# Side-chain replacements in a minibinder against Sigma-K factor

The target was Sigma-K factor from Oscillospiraceae, one of the sigma factors that direct bacterial RNA polymerase to promoters. The site spanned several helices and a loop, and the binder was a helical protein of 84 residues.

Target sequence: MALIDDEKDKKAFEKLYNKYKNKVHAISLNILKNEQLAEESTSDTFLSLAKCFQKIKHLEYHKLDYYIVITSRNMAKNISKKEKENLMTVSYDDDSYFANENMSCYEFEFLKGCIKKLKVDDQEILYLKFSCGLEYSEISKTLGITSATARKRLQYAKNRLKILLEKGDL

Starting binder: SSNGKVLRNLRIATALDSDDKKKVKRILKRLKKIAKANGLDKQLKEVKKLQKEIEKADSDDDIKEVADEVSDAAFKIIFALAQQ

Folding the sequences together gives this model.
């Protein structure tokens, strides 16, 4: 698999790494809640960025920032999914006492379905805020919108999700 | 039924708009149980912090401010559950 082989591009990528490494790690840690997994996800994120550096090195700042945030989120989610599959091989029979408020399989699918019914823009801003833990200034930068617009879009996205959740009361 | 107790409590918590201290405390108890039962350690820590904050809240404005944070905590729980 080809990585960066041009010396100018290696220096440019090193600048990118230094600029974003802490942000990517923070996003990864927020999702994975495990330092070792967050470091693995951070490494995988930058490996992915290196592989497509030729395509992304010329992106405007807002587009590059957005791409890096979404890439790091997707990397961490993939690791989280893999870790949940490994945990599923461990018995939870002794955990039934602590499962009084566990969601049923139907409830999980309903919740995922509600989120999937949202427009992509709504899904993205909700994920950035509530899954990635970004502040409004970071969301504004990532999406290329003002902070006022980000707050407004988030409020609308929250309201639309609440409406979809209401249908589950039937 | 399509609406389990967990989904109903999450819906109510996301829509929380109240200066009623007892109501906010009751919803936080439900969020605590949900976060604990589903292994949501970060969200559980936040809910416990909000339980301390609502105990200290005396004015209607303070209670409403905590209620807004409870709504956001419920959204964080929703997205954490959707990733499971």
């Amino acid at each position: 698999m080809a990585l960066i082989d041009d010396e100018k591009d290696k220096k440019a990528f090193e600048k990118l790494y230094n600029k974003y490494k802490n942000k990517v790690h923070a996003i990864s840690l927020n999702i994975l809640k495990n330092e070792q997994l967050a470091e693995e996800s951070t490494s995988d994120t930058f490996l992915s960025l290196a592989k497509c550096f030729q395509k992304i090195k010329h992106l405007e700042y807002h587009k590059l920032d957005y791409y890096i945030v979404i890439t790091s989120r997707n990397m961490a989610k993939n690791i989280s999914k893999k870790e949940k599959e490994n945990l599923m091989t461990v018995s939870y029979d002794d955990d039934s006492y602590f499962a009084n408020e566990n969601m049923s399989c139907y409830e999980f699918e309903f919740l995922k379905g509600c989120i999937k019914k949202l427009k992509v823009d709504d899904q993205e801003i909700l994920y950035l805020k509530f899954s990635c833990g970004l502040e409004y200034s970071e969301i504004s930068k990532t999406l290329g919108i003002t902070s006022a617009t980000a707050r407004k879009r988030l409020q609308y996205a929250k309201n639309r999700l609440k409406i979809l959740l209401e249908k589950g009361d039937l | 039924s399509s609406n389990g107790k967990v989904l109903r409590n999450l819906r109510i918590a996301t829509a929380l708009d109240s200066d009623d201290k007892k109501k906010v405390k009751r919803i936080l108890k439900r969020l605590k149980k949900i976060a604990k039962a589903n292994g949501l350690d970060k969200q559980l820590k936040e809910v416990k912090k909000l339980q301390k904050e609502i105990e200290k809240a005396d004015s209607d404005d303070d209670i409403k401010e905590v209620a807004d944070e409870v709504s956001d905590a419920a959204f964080k729980i929703i997205f954490a559950l959707a990733q499971q």

All structures and effects on binding described here were computed, and none was measured. Each mutant was made from the best design so far and compared with it. Replacements are always in the binder, and target residues are identified as such.

## N38R+F79Y+A82R

N38R+F79Y+A82R ranked lower and was dropped. On helix 2, R38 lost the hydrogen bond that N38 had made to the backbone of target E101. On helix 4, Y79 traded target L161 for S131, while R82 rested against target I115. The binder also shifted, so no single cause stood out.

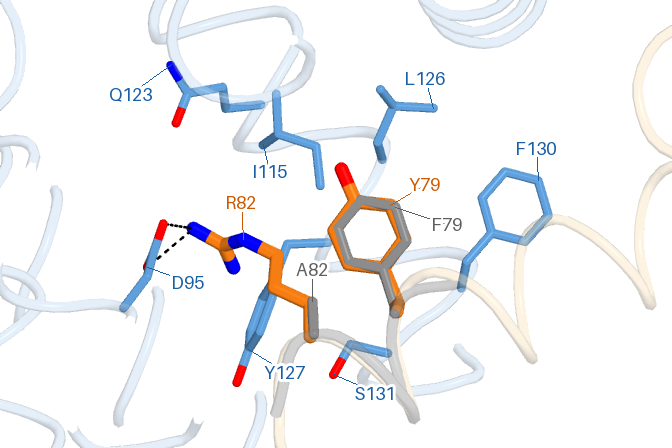
F79Y and A82R near target I115, Y127 and F130, with old side chains gray, new ones orange and target residues blue. The close-ups each come from a single predicted structure, whose polar contacts are dashed; the text goes by what most predictions agree on, which may be fewer bonds.

## S2N+D72E+L81S

With S2N+D72E+L81S, the modelled interaction got much weaker. N2, near the chain's start, only grazed the target, and E72 preserved the salt bridge to target K158. The likeliest culprit was on helix 4, where L81 had covered target M103, F108 and L111, but the small, polar serine reached only F108.

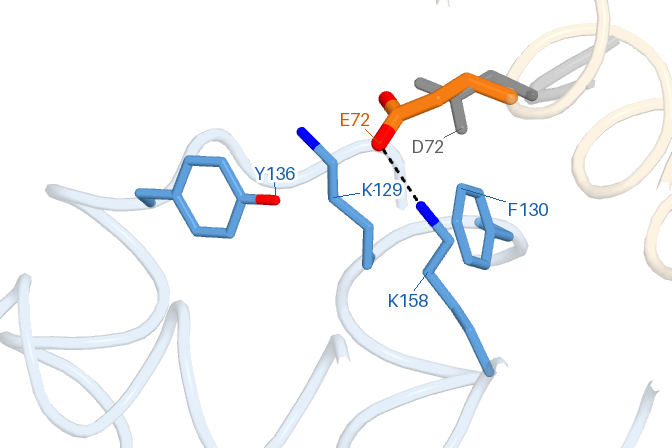
D72E beside target F130 and K158.

## N38Q

N38Q was predicted to improve binding and became the best design so far. Glutamine made the same hydrogen bond as asparagine, to the backbone of E101 in the target's loop. Its extra methylene may have eased the geometry, but the contacts alone did not explain the gain.

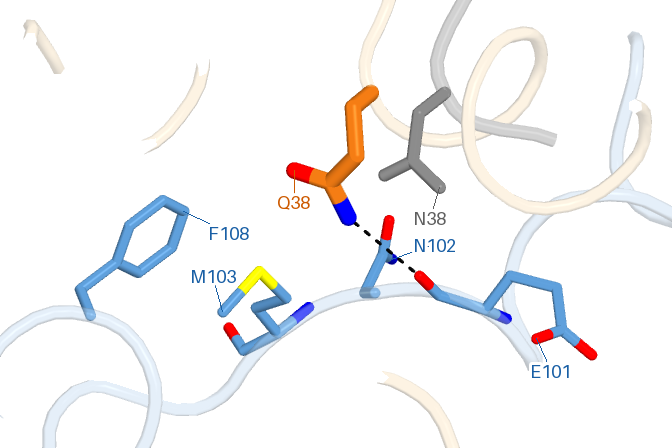
N38Q beside target E101, N102 and M103.

## K5R

K5R was predicted to be neutral and was not kept. Either positive side chain at this helix 1 position formed a salt bridge with target E101. Elsewhere, binder R11 lost its salt bridge to target D169 with no evident net cost.

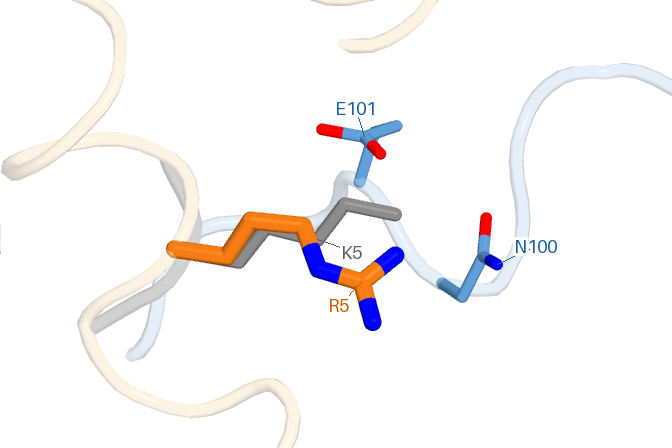
K5R near target N100 and E101.

## V6T+K36R+K76Y

V6T+K36R+K76Y ranked about the same and was set aside. On helix 1, threonine's hydroxyl allowed a hydrogen bond to the backbone of target E101, where valine had only packed. R36 gave up lysine's contact with target F98, and Y76 lay against target F130 as lysine had. Small gains and losses may have cancelled.

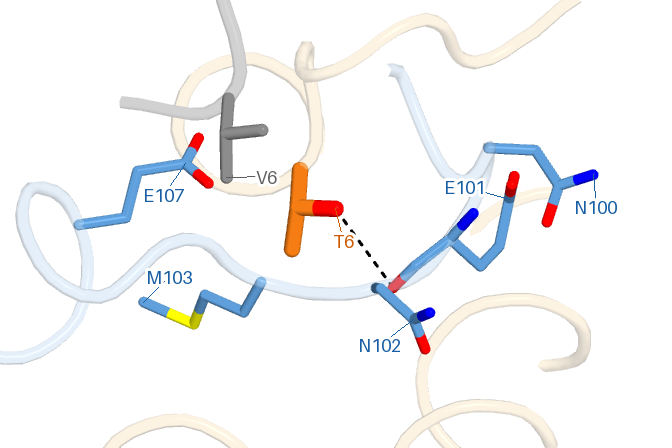
V6T near target E101 and M103.

## R11H+F75D+K76F

R11H+F75D+K76F was predicted to be strongly deleterious, and the binder could no longer be placed reliably, so its new contacts were unknown. R11 had engaged target L165, E166 and D169, while F75 had lain against target F130, K158, L161 and K162, with K76 also on F130. Putting a charged aspartate into that largely nonpolar patch was a plausible cause.

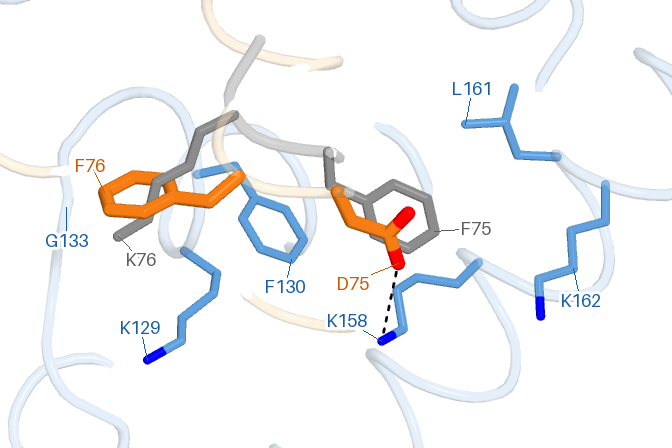
F75D and K76F with target F130, K158, L161 and K162.

## A15N

A15N left the ranking essentially unchanged and was not adopted. Alanine had only brushed target K162, whereas asparagine hydrogen-bonded to target E166. The neighbouring salt bridge from binder R11 to target D169 disappeared, perhaps offsetting the new bond.

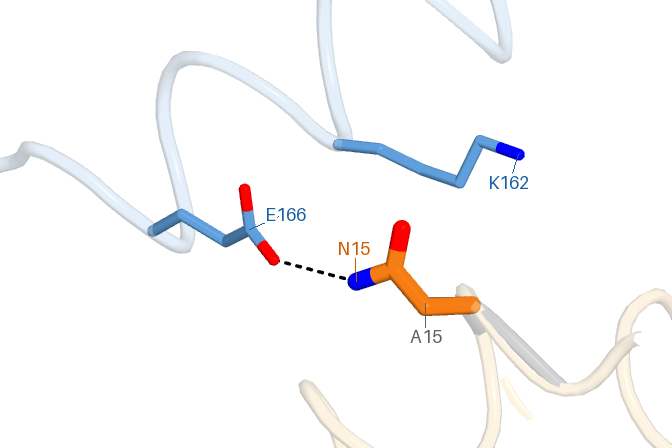
A15N near target K162 and E166.

## K36R+Q38K+F75H

The modelled interaction got weaker with K36R+Q38K+F75H. K38 swapped the backbone hydrogen bond at target E101 for a salt bridge to target E107, and R36 again lost target F98. The more polar H75 retained target F130 and K158 but not L161 or K162, and the binder shifted. The new charge pair apparently could not cover these losses.

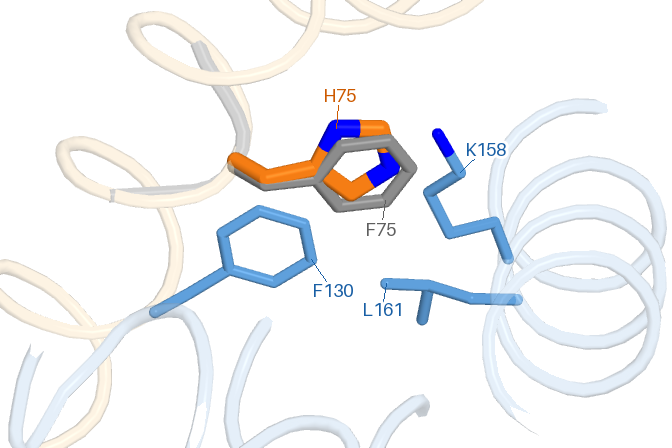
F75H with target F130, K158 and L161.

## K76L+F79N+Q83D

K76L+F79N+Q83D ranked far lower. All three replacements were on helix 4, where L76 stayed on target F130 and D83 gained a salt bridge to target K77. F79 had contacted target I115, L126, Y127, F130 and L161, but N79 kept only F130. A short amide was probably a poor match for this hydrophobic pocket.

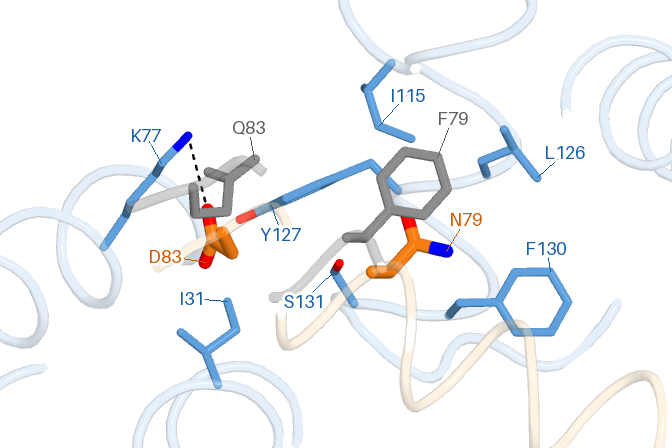
F79N and Q83D with target K77, L126, Y127 and F130.

## I34F

On its own, I34F was predicted to impair binding. Isoleucine had been at the fringe of target E101, and phenylalanine only skimmed target M103. Binder V6 and K33 lost their packing on target E101, suggesting that the bulky ring on helix 2 disturbed its neighbours while adding little itself.

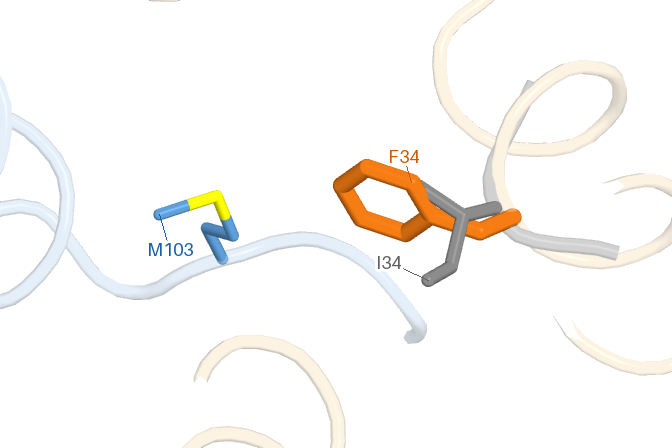
I34F near target M103.

## R11Y+I34L+A37R

R11Y+I34L+A37R was predicted to be neutral and was not carried forward. Y11 lost the salt bridge to target D169 but packed along target K162, L165 and E166, hydrogen-bonding to the last. Binder R8 picked up D169 instead. L34 reached target M103, and R37 formed a salt bridge and a backbone hydrogen bond with target E101 as Q38 lost its own bond there. The polar contacts seemed mostly to have changed hands.

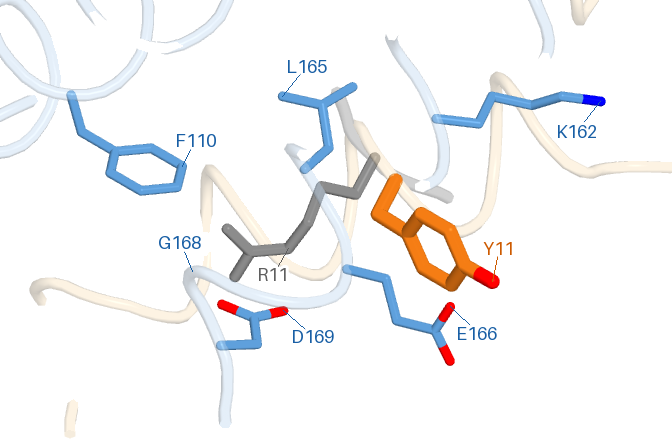
R11Y with target K162, L165, E166 and D169.

## V6P+T14V+F79M

V6P+T14V+F79M ranked higher and became the best design so far. On helix 1, P6 retained target E101 and M103, and V14 retained target K162. M79 still packed against target L126, Y127 and F130, though no longer I115 or L161. The binder shifted, bringing A82 onto target L111 and K112 and Q38 onto target M103.

Flexible methionine may have let helix 4 settle differently, while proline generally suits a helix's first turn. None of the three was tested alone, so the credit belonged to the set.

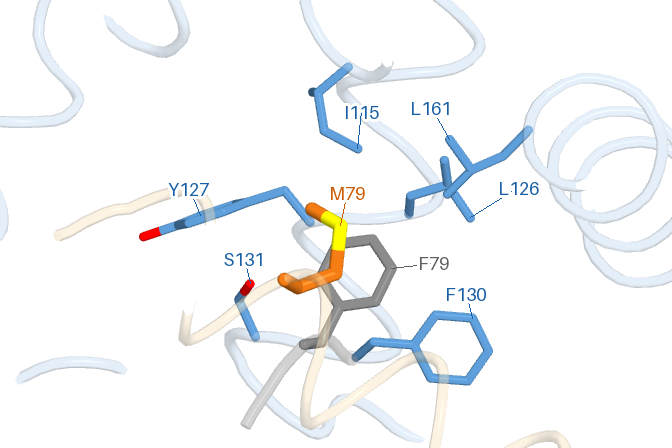
F79M among target L126, Y127 and F130.

## D41S+K76R+M79A

D41S+K76R+M79A was predicted to impair binding severely. Position 41 on helix 3 went from a marginal contact to none that lasted, and R76 remained on target F130. A79, however, lost target L126 and Y127, and binder A82 left target L111 as the pose moved. A methyl group was probably too small for the pocket.

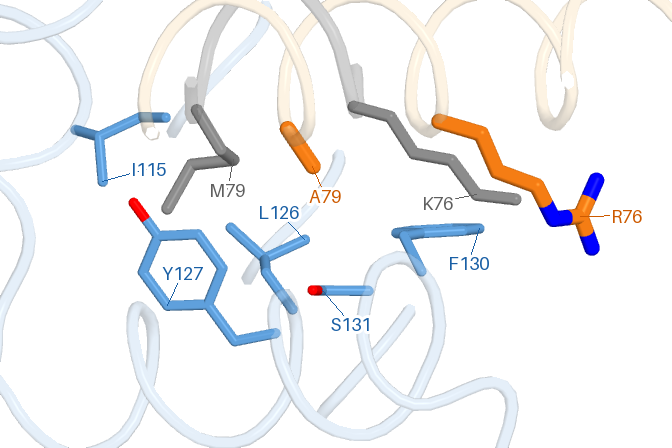
M79A and K76R near target L126, Y127 and F130.

## R11L+A82Q+Q84H

R11L+A82Q+Q84H made the modelled interaction far weaker. Leucine still touched target L165 but could replace neither arginine's hydrogen bond to that residue's backbone nor its salt bridge to target D169. Q82 added target I115, and the terminal H84 added target F108, yet binder F75 lost target K162. Earlier mutants had tolerated losing the salt bridge, so that alone seemed an insufficient explanation.

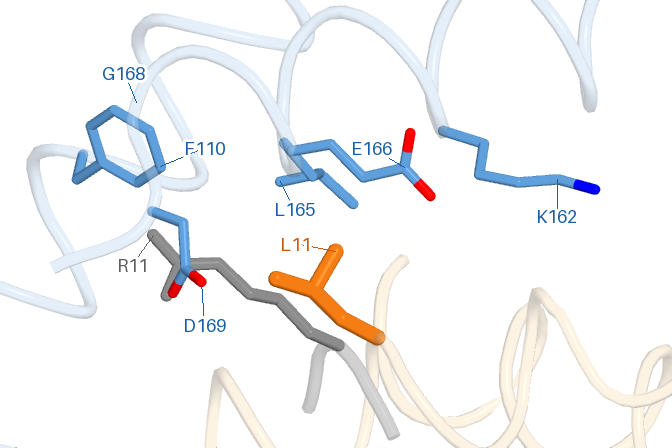
R11L near target L165, E166 and D169.

## L7K+F75L+A82F

L7K+F75L+A82F ranked much lower. L7 on helix 1 had packed against target E107, F110 and L111, whereas the charged K7 hardly reached the target. L75 lost target L161 and K162. F82 spread onto target F108 and I115, but the binder shifted, and the added contact apparently could not repay two weakened hydrophobic anchors.

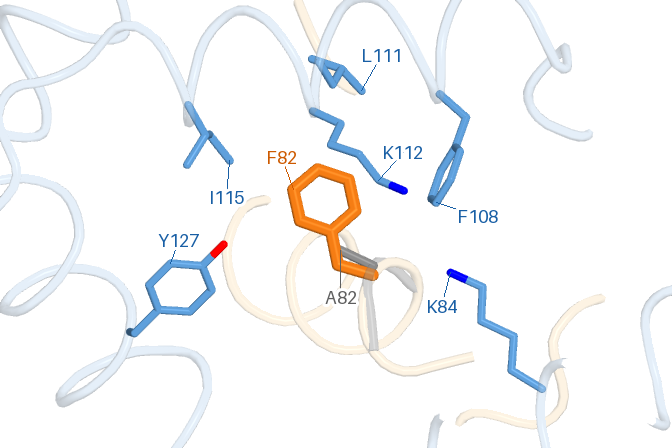
A82F with target F108, L111, K112 and I115.

## The final design and the target's preferences

The best design overall carried V6P+T14V+N38Q+F79M. It ranked far above the start, with a confidently predicted interface.

Final binder: SSNGKPLRNLRIAVALDSDDKKKVKRILKRLKKIAKAQGLDKQLKEVKKLQKEIEKADSDDDIKEVADEVSDAAFKIIMALAQQ

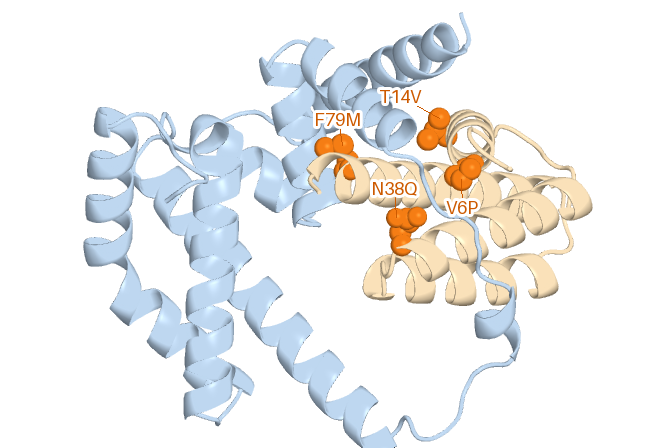
The final complex, with the target pale blue, the binder pale orange and the replaced side chains as orange spheres.

The predictions favored a hydrophobic core from binder helices 1 and 4: L7 on target F110 and L111, F75 on target F130 and L161, L81 on target M103 and F108, and a long nonpolar side chain such as M79 against target L126, Y127 and F130. Around it, they favored Q38 bonding to the backbone of target E101, a side chain able to pack and hydrogen-bond at binder position 11, and a small residue at 82.

The models argued against shrinking the core side chains or making them polar, and against phenylalanine at binder position 34. Only the results for 34 and 38 among these came from single replacements, so the rest remained inferences. New salt bridges at the edge never rescued a mutant predicted to have lost core packing.